# Replacements in an antibody Fv against a bacterial YdhG-like protein

The starting design is an antibody Fv modelled against a bacterial YdhG-like domain-containing protein, where it sits across several strands and their flanking loops. Every structure and every shift in binding here comes from computation, not measurement.

Target sequence: MNQDLQEYINTYGADIQNLFTELRKLIFQSVSTEIDKELWAKLPSFYVGKNFIRIIPFKDHINIEASAIMEHKKELDNFKLTPRGMLQLYAHQAIPYNVLQTILKKTLAG

Starting design: VH: QVQLKESGPGLVAPSQSLSITCTVSGFSLTSYNVNWIRQPPGKGLEWLGMIWFDGDTDYNSALKSRLSITKDNSKSQVFLKMNSLQTDDTARYYCARGLGFGSLARILHYWGQGTLVTVSA VL: DIQMTQTTSSLSASLGDRVTISCRASHDINEYLNWYQQKPDGTLKLLIYYAYILDSGVPSRFSGSGSGTDYSLTISNLEQEDVATYFCQQSETDEPTFGGGTKLEIK

The predicted pose of the binder on its target:
């Protein structure tokens, strides 16, 4: 993990750090190609070329920015989607691994 | 060093068209998005639109029929054109580089100094 | 459209003070709230994005807070260089909108 990214995530509570760690694992599991970078503008941002996943941590939740989220919104009806189409995951929610992996694969493949 | 600089006509008559050039340095227009913002004298800020790294554009819906944003990547220039000017289009016009892609595109990281355009008969 | 309201248009404070500038959105903007500083000469600078992240080079006496529809910018230990107008901006939607600004003066 990038050292600056680790330092940034360490400023959050343990439940957000754990959620981030699981999401990062899923992102790396969702591609066969190398992730080009993991950070942009102090935010966890995972790139394959110009395609990206962005993780935006807050005090009690994480927003996930991925272009394919809106294509799968019916499969995410138990979760809040922001008007911009980001998926909100609260620290106590079960991660929707199957649909999220599909979203991450589509997003990073372009 | 990232820089943006606006160059415009200063004074324009009503019903004419406005053309402003944003000249950038320190980054490539193929890697960043550029936004346009205006500020009437003594008033707040209004987002006008943007041009994406790939040349796609988005516009303020209230002004879209009068706006055109284009660019020349090789000259590091972004162009704003606004038709059918009225006196209430008098403002300082700014270009600004977005912070990144996606949700960061409309977060205005580096700004030009702005250029005053006065629309007066 | 999401309307952004800064109820206080002008604020006077003394050097060393702690000041808070408020910004309210007409709809939940999910912490996509940014703060800009406009100096008297008209130059603009990003201070804070996503409600709480300081841009590089911004002094740590600036901080952001809030969620949902209510947000604040706090300046601790006010300095002369902080004389400026402060604008909030939502970037939740494809047409970002700004608050009306809060002009900060040193008395």
């Amino acid at each position: 993990m990038n050292q600056d990214l680790q330092e940034y995530i360490n400023t959050y509570g343990a439940d957000i750090q754990n959620l981030f760690t699981e999401l990062r694992k899923l992102i790396f599991q969702s591609v066969s190609t190398e992730i080009d970078k993991e950070l942009w503008a102090k935010l966890p941002s995972f790139y394959v070329g110009k395609n990206f996943i962005r993780i935006i941590p807050f005090k009690d939740h994480i927003n996930i920015e991925a272009s394919a989220i809106m294509e799968h919104k019916k499969e995410l009806d138990n979760f809040k989607l922001t008007p911009r189409g980001m998926l909100q995951l609260y620290a106590h929610q079960a991660i929707p691994y199957n649909v999220l992996q599909t979203i991450l694969k589509k997003t990073l493949a372009g | 060093q990232v820089q943006l600089k606006e160059s415009g006509p200063g004074l324009v008559a009503p019903s004419q068209s406005l053309s402003i050039t944003c000249t950038v340095s320190g980054f490539s227009l193929t890697s960043y998005n550029v936004n346009w913002i205006r500020q009437p004298p003594g008033k707040g800020l209004e987002w006008l639109g943007m041009i994406w790294f790939d040349g796609d554009t988005d516009y303020n819906s209230a002004l879209k029929s009068r706006l055109s944003i284009t660019k020349d990547n090789s000259k590091s220039q972004v162009f704003l054109k606004m038709n059918s000017l009225q006196t209430d289009d008098t403002a300082r016009y700014y270009c600004a580089r977005g912070l990144g892609f996606g949700s960061l595109a409309r977060i205005l990281h580096y700004w030009g100094q702005g250029t005053l355009v006065t629309v007066s008969a | 459209d999401i309307q952004m309201t800064q109820t206080t248009s002008s604020l006077s404070a003394s050097l060393g003070d702690r000041v808070t500038i408020s910004c309210r959105a007409s709809h939940d903007i999910n912490e996509y709230l940014n703060w800009y500083q406009q100096k008297p000469d008209g130059t603009l600078k990003l201070l804070i994005y996503y409600a709480y992240i300081l841009d590089s080079g911004v002094p740590s006496r600036f901080s952001g807070s809030g969620s949902g529809t209510d947000y604040s910018l706090t300046i601790s230990n006010l300095e002369q260089e902080d004389v400026a107008t402060y604008f909030c901006q939502q970037s939740e939607t494809d047409e970002p909108t700004f608050g009306g600004g809060t002009k900060l003066e040193i008395k």

H: and L: mark the binder's heavy and light chains, each numbered sequentially; target residues have no prefix.

CDR-H3 makes backbone hydrogen bonds to W40, R54 and E65. CDR-L2 covers K42, L43, I56 and F58, while CDR-L1 reaches K80, T82 and M86. CDR-L3 gathers around R84, which also lies near H:R106. Each mutant is built on the parent, the best design so far, and compared with it.

## S to A at position H:103

Annotation for this replacement: predicted to be about affinity-neutral. Alanine loses the serine's side-chain hydrogen bond to E65, keeps the backbone one and adds packing on R84. The trade appears even, and the parent stays.

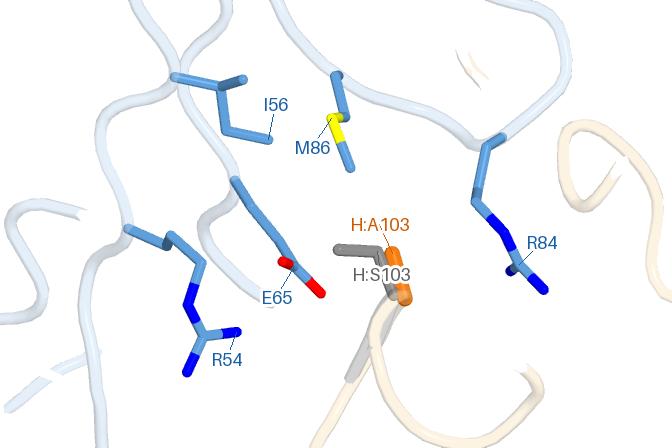
S to A at position H:103, with the old side chain gray, the new one orange, and target residues including E65 and R84 blue. In every panel, a dashed line is a polar contact in that particular model; the discussion ignores those that don't recur across predictions.

## L to A at position H:104, D to S at position L:94

Honestly, this mutant looks like a large step backward in predicted binding. In the parent, H:L104 rests against R54 and L:D94 forms a salt bridge with R84. The mutant cannot be placed reliably, so lost packing and lost charge pairing are only plausible causes.

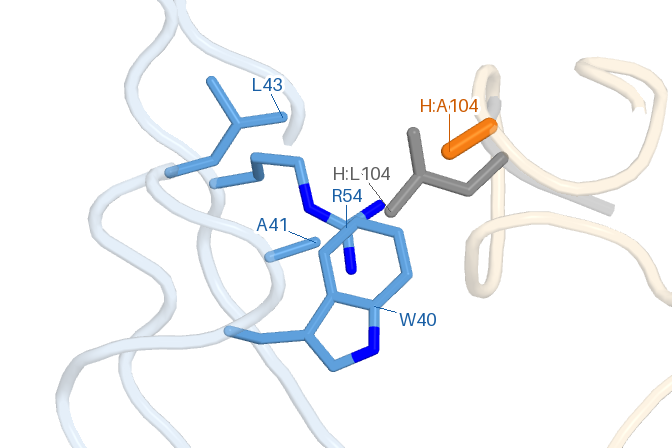
L to A at position H:104, with W40, L43 and R54.

## L to R at position H:104, N to I at position L:30

Here's what this pair does to the binder: it sharply lowers predicted affinity. The original residues touch R54 and T82, respectively, and no trustworthy pose emerges for the mutant. Arginine beside R54 could be repelled, but its effect cannot be separated from the isoleucine's.

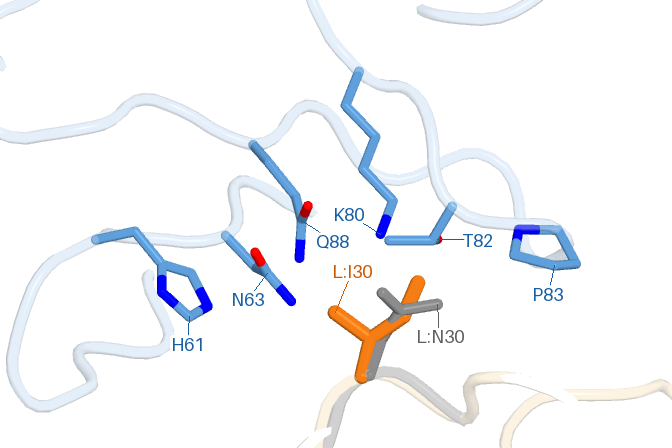
N to I at position L:30, overlaid on the parent's pose near K80, T82 and P83.

## Y to N at position H:32, E to K at position L:31

Annotation for these replacements: strongly affinity-reducing in the prediction. H:Y32 lies against W40 in the parent, and L:E31 against F58. Asparagine removes an aromatic surface and lysine reverses a charge; either might hurt, but the mutant's placement is too uncertain to tell.

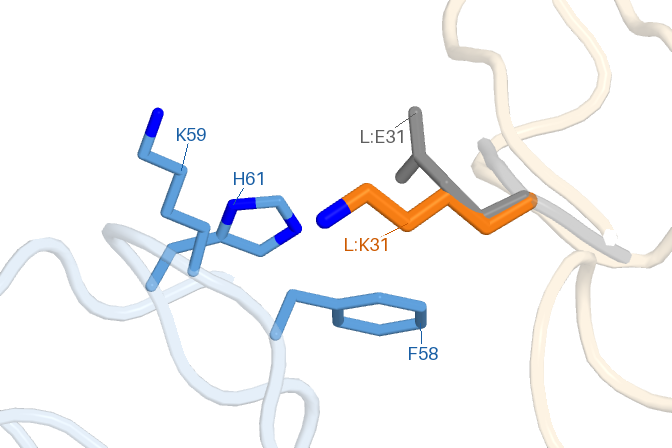
E to K at position L:31, overlaid on the parent's pose near F58, K59 and H61.

## F to P at position H:101, T to V at position L:93

This mutant looks like an improvement in computed binding. Phenylalanine contacts K50 and F52, whereas proline nestles among W40, Y47 and F52, keeping the backbone hydrogen bond to R54. Valine preserves threonine's backbone bond to R84. Hydrogen bonds from H:T30 to K50 and from L:E92 to the R84 backbone disappear.

Proline's compact ring may suit the aromatic cluster and stiffen the loop, though neither replacement is tested alone. Both carry forward.

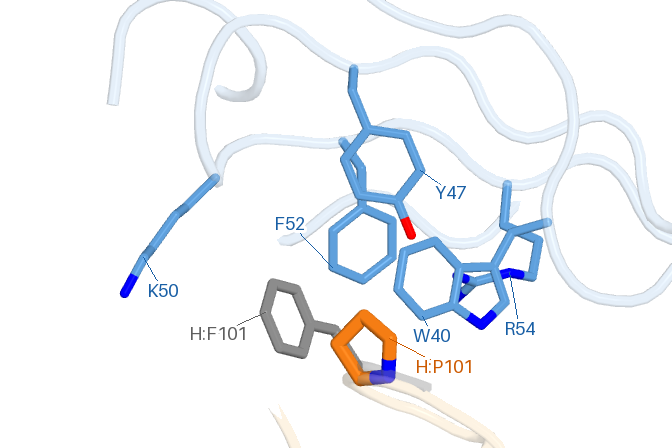
F to P at position H:101, with W40, Y47, K50 and F52.

## R to Y at position H:106, E to D at position L:92

Here's what these replacements do: they raise predicted affinity. H:R106 holds a positive charge close to R84, while tyrosine packs against that residue. Aspartate keeps glutamate's contact with P83 but lacks its backbone bond to R84 in this model, and L:V93 gains contact with P83. Relief of repulsion is a reasonable inference, although the aspartate may contribute. Both enter the parent.

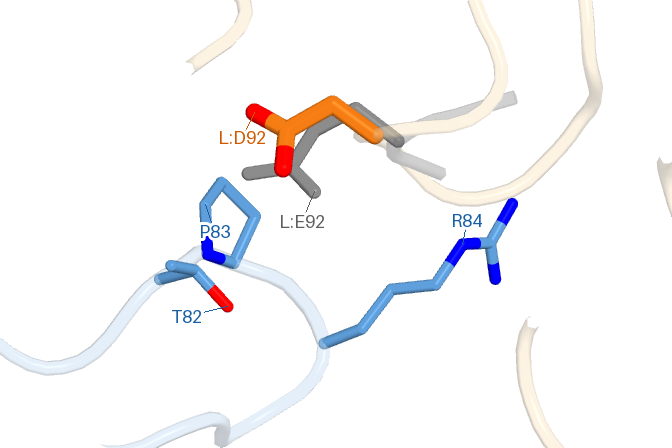
E to D at position L:92, with T82, P83 and R84.

## Y to H at position L:52

Annotation for this replacement: predicted to be affinity-enhancing. Tyrosine contacts only F58. Histidine keeps that contact, packs against Y12, and hydrogen-bonds to both Y12 and the P57 backbone; L:Y32 also gains contact with F58. The smaller ring, able to donate and accept hydrogen bonds, seems well matched to these polar groups. This mutant becomes the parent.

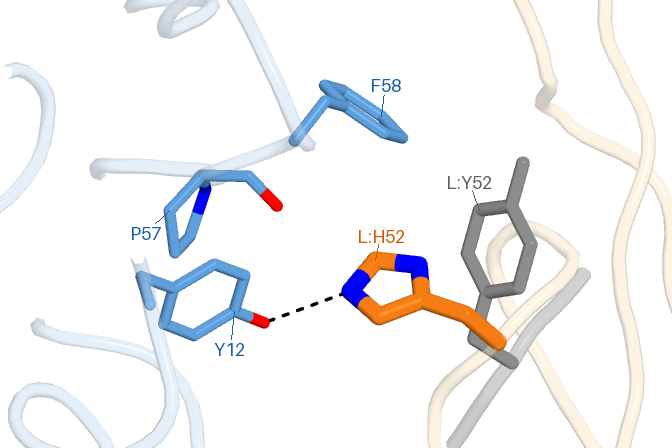
Y to H at position L:52, with Y12, P57 and F58.

## G to F at position H:102, Y to E at position L:50

Honestly, the prediction looks like a major setback. In the parent, H:G102 grazes F52 and E65, and L:Y50 covers L43, I56 and F58. The mutant has no dependable pose. Phenylalanine might crowd the loop, and glutamate would bring a charge to a hydrophobic patch.

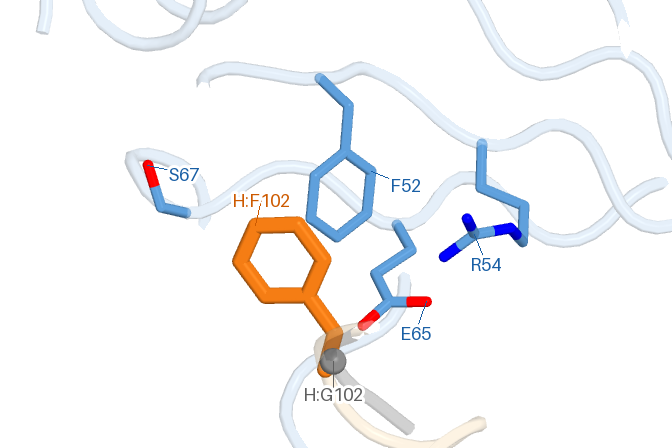
G to F at position H:102, overlaid on the parent's pose near F52, R54 and E65.

## L to T at position H:99, E to I at position L:31

Here's what this pair does: it greatly lowers computed affinity. Threonine retains the backbone bond to W40 but loses leucine's packing on A41. Isoleucine, like glutamate, touches F58. Nearby, L:Y32 and L:Y50 leave F58 and L:N30 loses its hydrogen bond to K80, though L:Y32 gains T82. The cost may be spread over both chains.

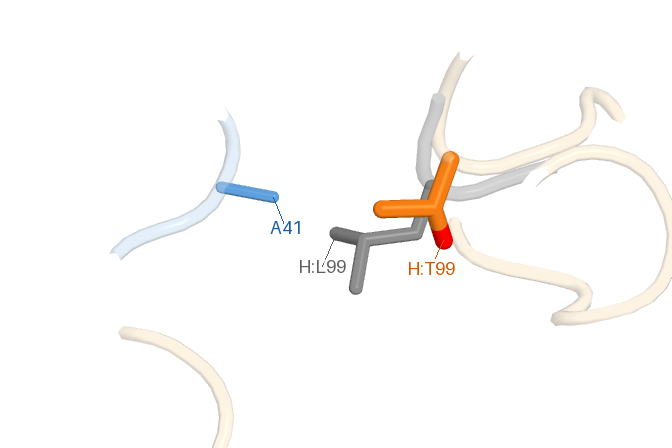
L to T at position H:99, with A41.

## Y to H at position L:32

Annotation for this replacement: affinity-reducing, as modelled. Tyrosine spans F58 and M86 and hydrogen-bonds to N63; histidine keeps only M86. The shorter side chain probably cannot reach all three.

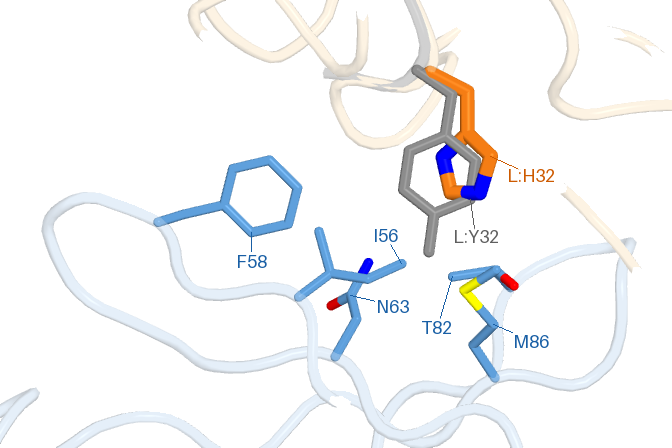
Y to H at position L:32, with F58, N63 and M86.

## L to V at position H:104, S to V at position L:91

This mutant looks like a step backward in predicted binding. H:V104 still meets R54, and L:V91 keeps the backbone bond to R84. However, L:Y49 trades its packing and hydrogen bond at A41 for contact with L43, L:Y50 loses F58, and L:Y32 gains I56. The branched valines may nudge neighbouring residues into a poorer fit.

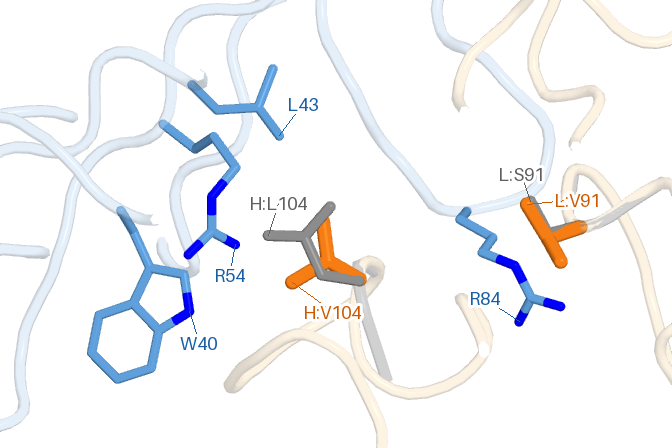
L to V at position H:104 and S to V at position L:91, with R54 and R84.

## G to N at position H:102

Here's what asparagine does: it lowers expected affinity. It packs against F52, which glycine only brushes, but H:P101 loses both Y47 and its backbone bond to R54. Glycine may permit the loop shape that seats the proline.

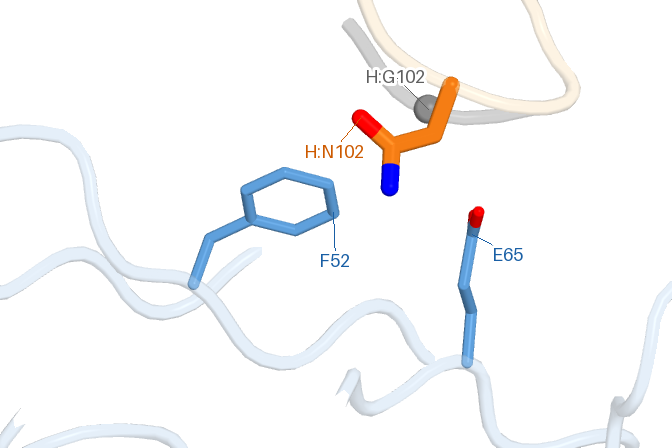
G to N at position H:102, with F52 and E65.

## D to W at position L:92

Annotation for this replacement: predicted to be strongly affinity-reducing. In the current parent, aspartate touches P83 and makes a backbone bond to R84. Tryptophan covers T82 and P83 without that bond. L:V93 gains a backbone bond and L:D94 a salt bridge to R84, but L:D28 and L:N30 both release K80, and L:N30 leaves T82. The bulky ring seems to displace CDR-L1.

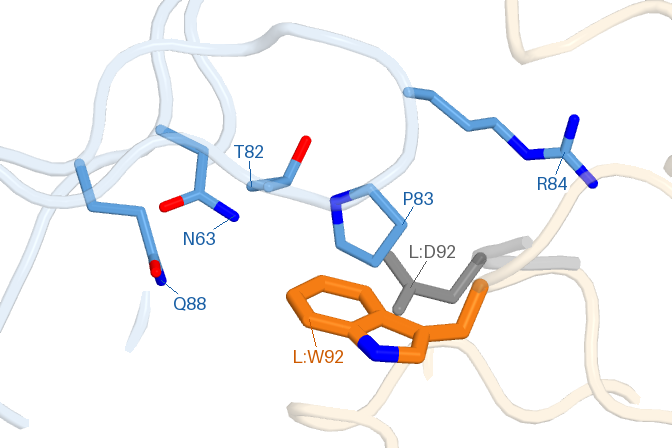
D to W at position L:92, with T82, P83 and R84.

## Y to Q at position H:32, H to I at position L:52

Honestly, this mutant looks far weaker in the prediction. Glutamine hardly reaches W40, where tyrosine packs. Isoleucine only skims Y12, giving up histidine's packing and both hydrogen bonds, and L:Y50 loses F58. Either missing ring could account for much of the drop.

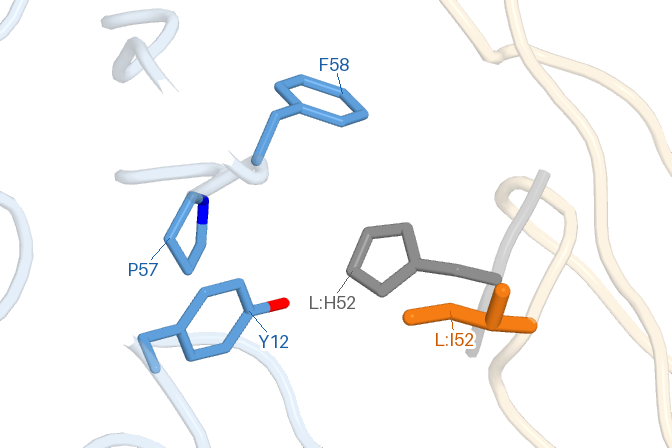
H to I at position L:52, with Y12, P57 and F58.

## Y to W at position L:50

Here's what tryptophan does: it steeply lowers modelled affinity. It keeps L43 and I56 but exchanges F58 for R54. The L:D28 salt bridge to K80, the L:N30 contact with T82 and the L:H52 hydrogen bond to Y12 all vanish, suggesting that the larger ring shifts the light chain.

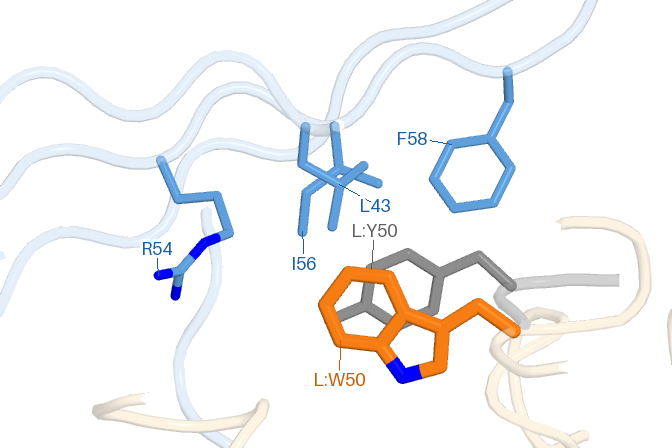
Y to W at position L:50, with L43, R54, I56 and F58.

## Y to W at position H:32, Y to R at position H:106

Annotation for this pair: computed to be affinity-reducing. Tryptophan still lies against W40, while arginine replaces tyrosine's packing on R84 with a nearby like charge. L:D92 and L:D94 lose their backbone bonds to R84, and H:P101 loses Y47. Renewed repulsion fits the earlier result at H:106, though neither mutant isolates it.

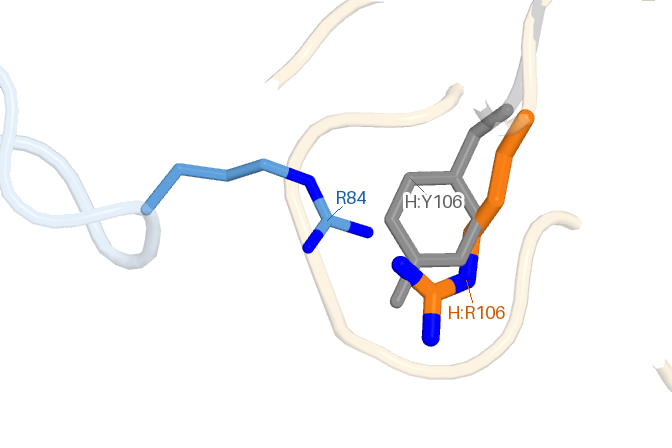
Y to R at position H:106, with R84.

## D to I at position L:55

Honestly, this mutant looks like a big step backward in predicted affinity. Aspartate only grazes K42, and isoleucine has no consistent target contact. L:Y49 gains L43, and L:D92 loses its backbone bond to R84. These small changes do not explain so large a loss.

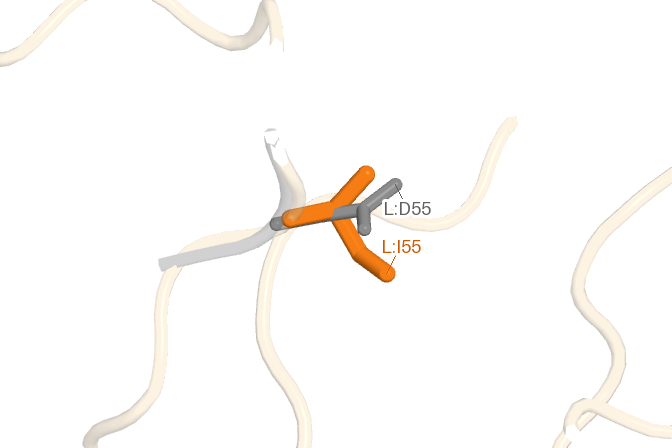
D to I at position L:55, with no target residue near enough to draw.

## G to V at position H:100, L to F at position H:104

Here's what these replacements do: they greatly reduce predicted affinity. Valine presses against W40 and R54, where glycine just brushes W40. Phenylalanine meets E65 and M86 instead of leucine's partner, R54. H:Y32 and H:L99 lose their hold on W40, and H:P101 leaves F52, so the added bulk probably unseats CDR-H3.

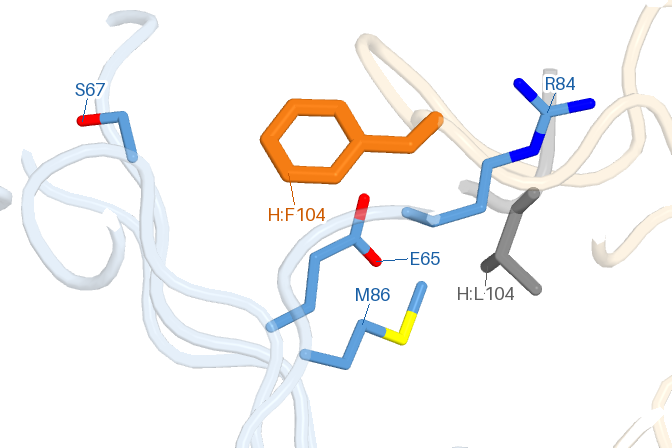
L to F at position H:104, with the parent overlaid on the mutant's pose near E65, R84 and M86.

## The final design

The best design carries F to P at position H:101, R to Y at position H:106, Y to H at position L:52, E to D at position L:92 and T to V at position L:93. Its predicted binding is far better than the starting design's, and its interface is modelled with confidence.

Final design: VH: QVQLKESGPGLVAPSQSLSITCTVSGFSLTSYNVNWIRQPPGKGLEWLGMIWFDGDTDYNSALKSRLSITKDNSKSQVFLKMNSLQTDDTARYYCARGLGPGSLAYILHYWGQGTLVTVSA VL: DIQMTQTTSSLSASLGDRVTISCRASHDINEYLNWYQQKPDGTLKLLIYYAHILDSGVPSRFSGSGSGTDYSLTISNLEQEDVATYFCQQSDVDEPTFGGGTKLEIK

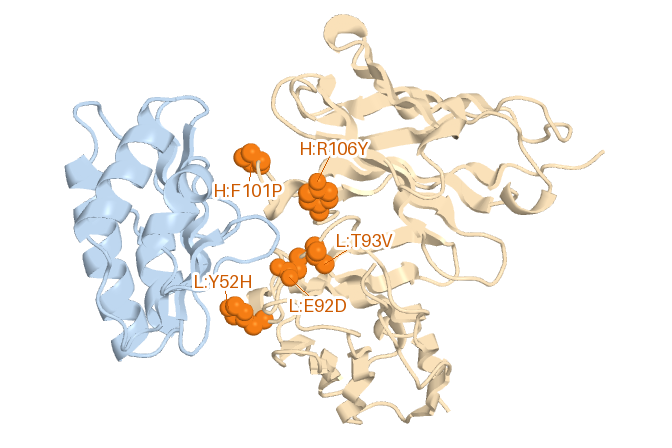
The final complex, with the target pale blue, the binder pale orange and the side chains that differ from the start as orange spheres.

## What this target wants from a binder

In the heavy chain, the predictions favor a compact CDR-H3, with proline at H:101 against W40, Y47 and F52, flanked by glycines. Leucines at H:99 and H:104 cover A41 and R54, and tyrosines at H:32 and H:106 meet W40 and R84. Apart from glycine at H:102, these preferences rest on paired replacements. H:103 accepts serine or alanine.

In the light chain, they favor rings of particular sizes: histidine at L:52 to bond with Y12 and P57, tyrosine at L:32 to reach F58, N63 and M86, and tyrosine at L:50 over L43, I56 and F58. The best model also holds K80 through polar CDR-L1 side chains and R84 through the CDR-L3 backbone. Aspartate is preferred to isoleucine at L:55, for unclear reasons.

The predictions argue against tryptophan at L:50 or L:92, added bulk beside H:P101 and, more tentatively, positive charge next to R84. A larger side chain here often gains a contact of its own while costing its neighbours theirs.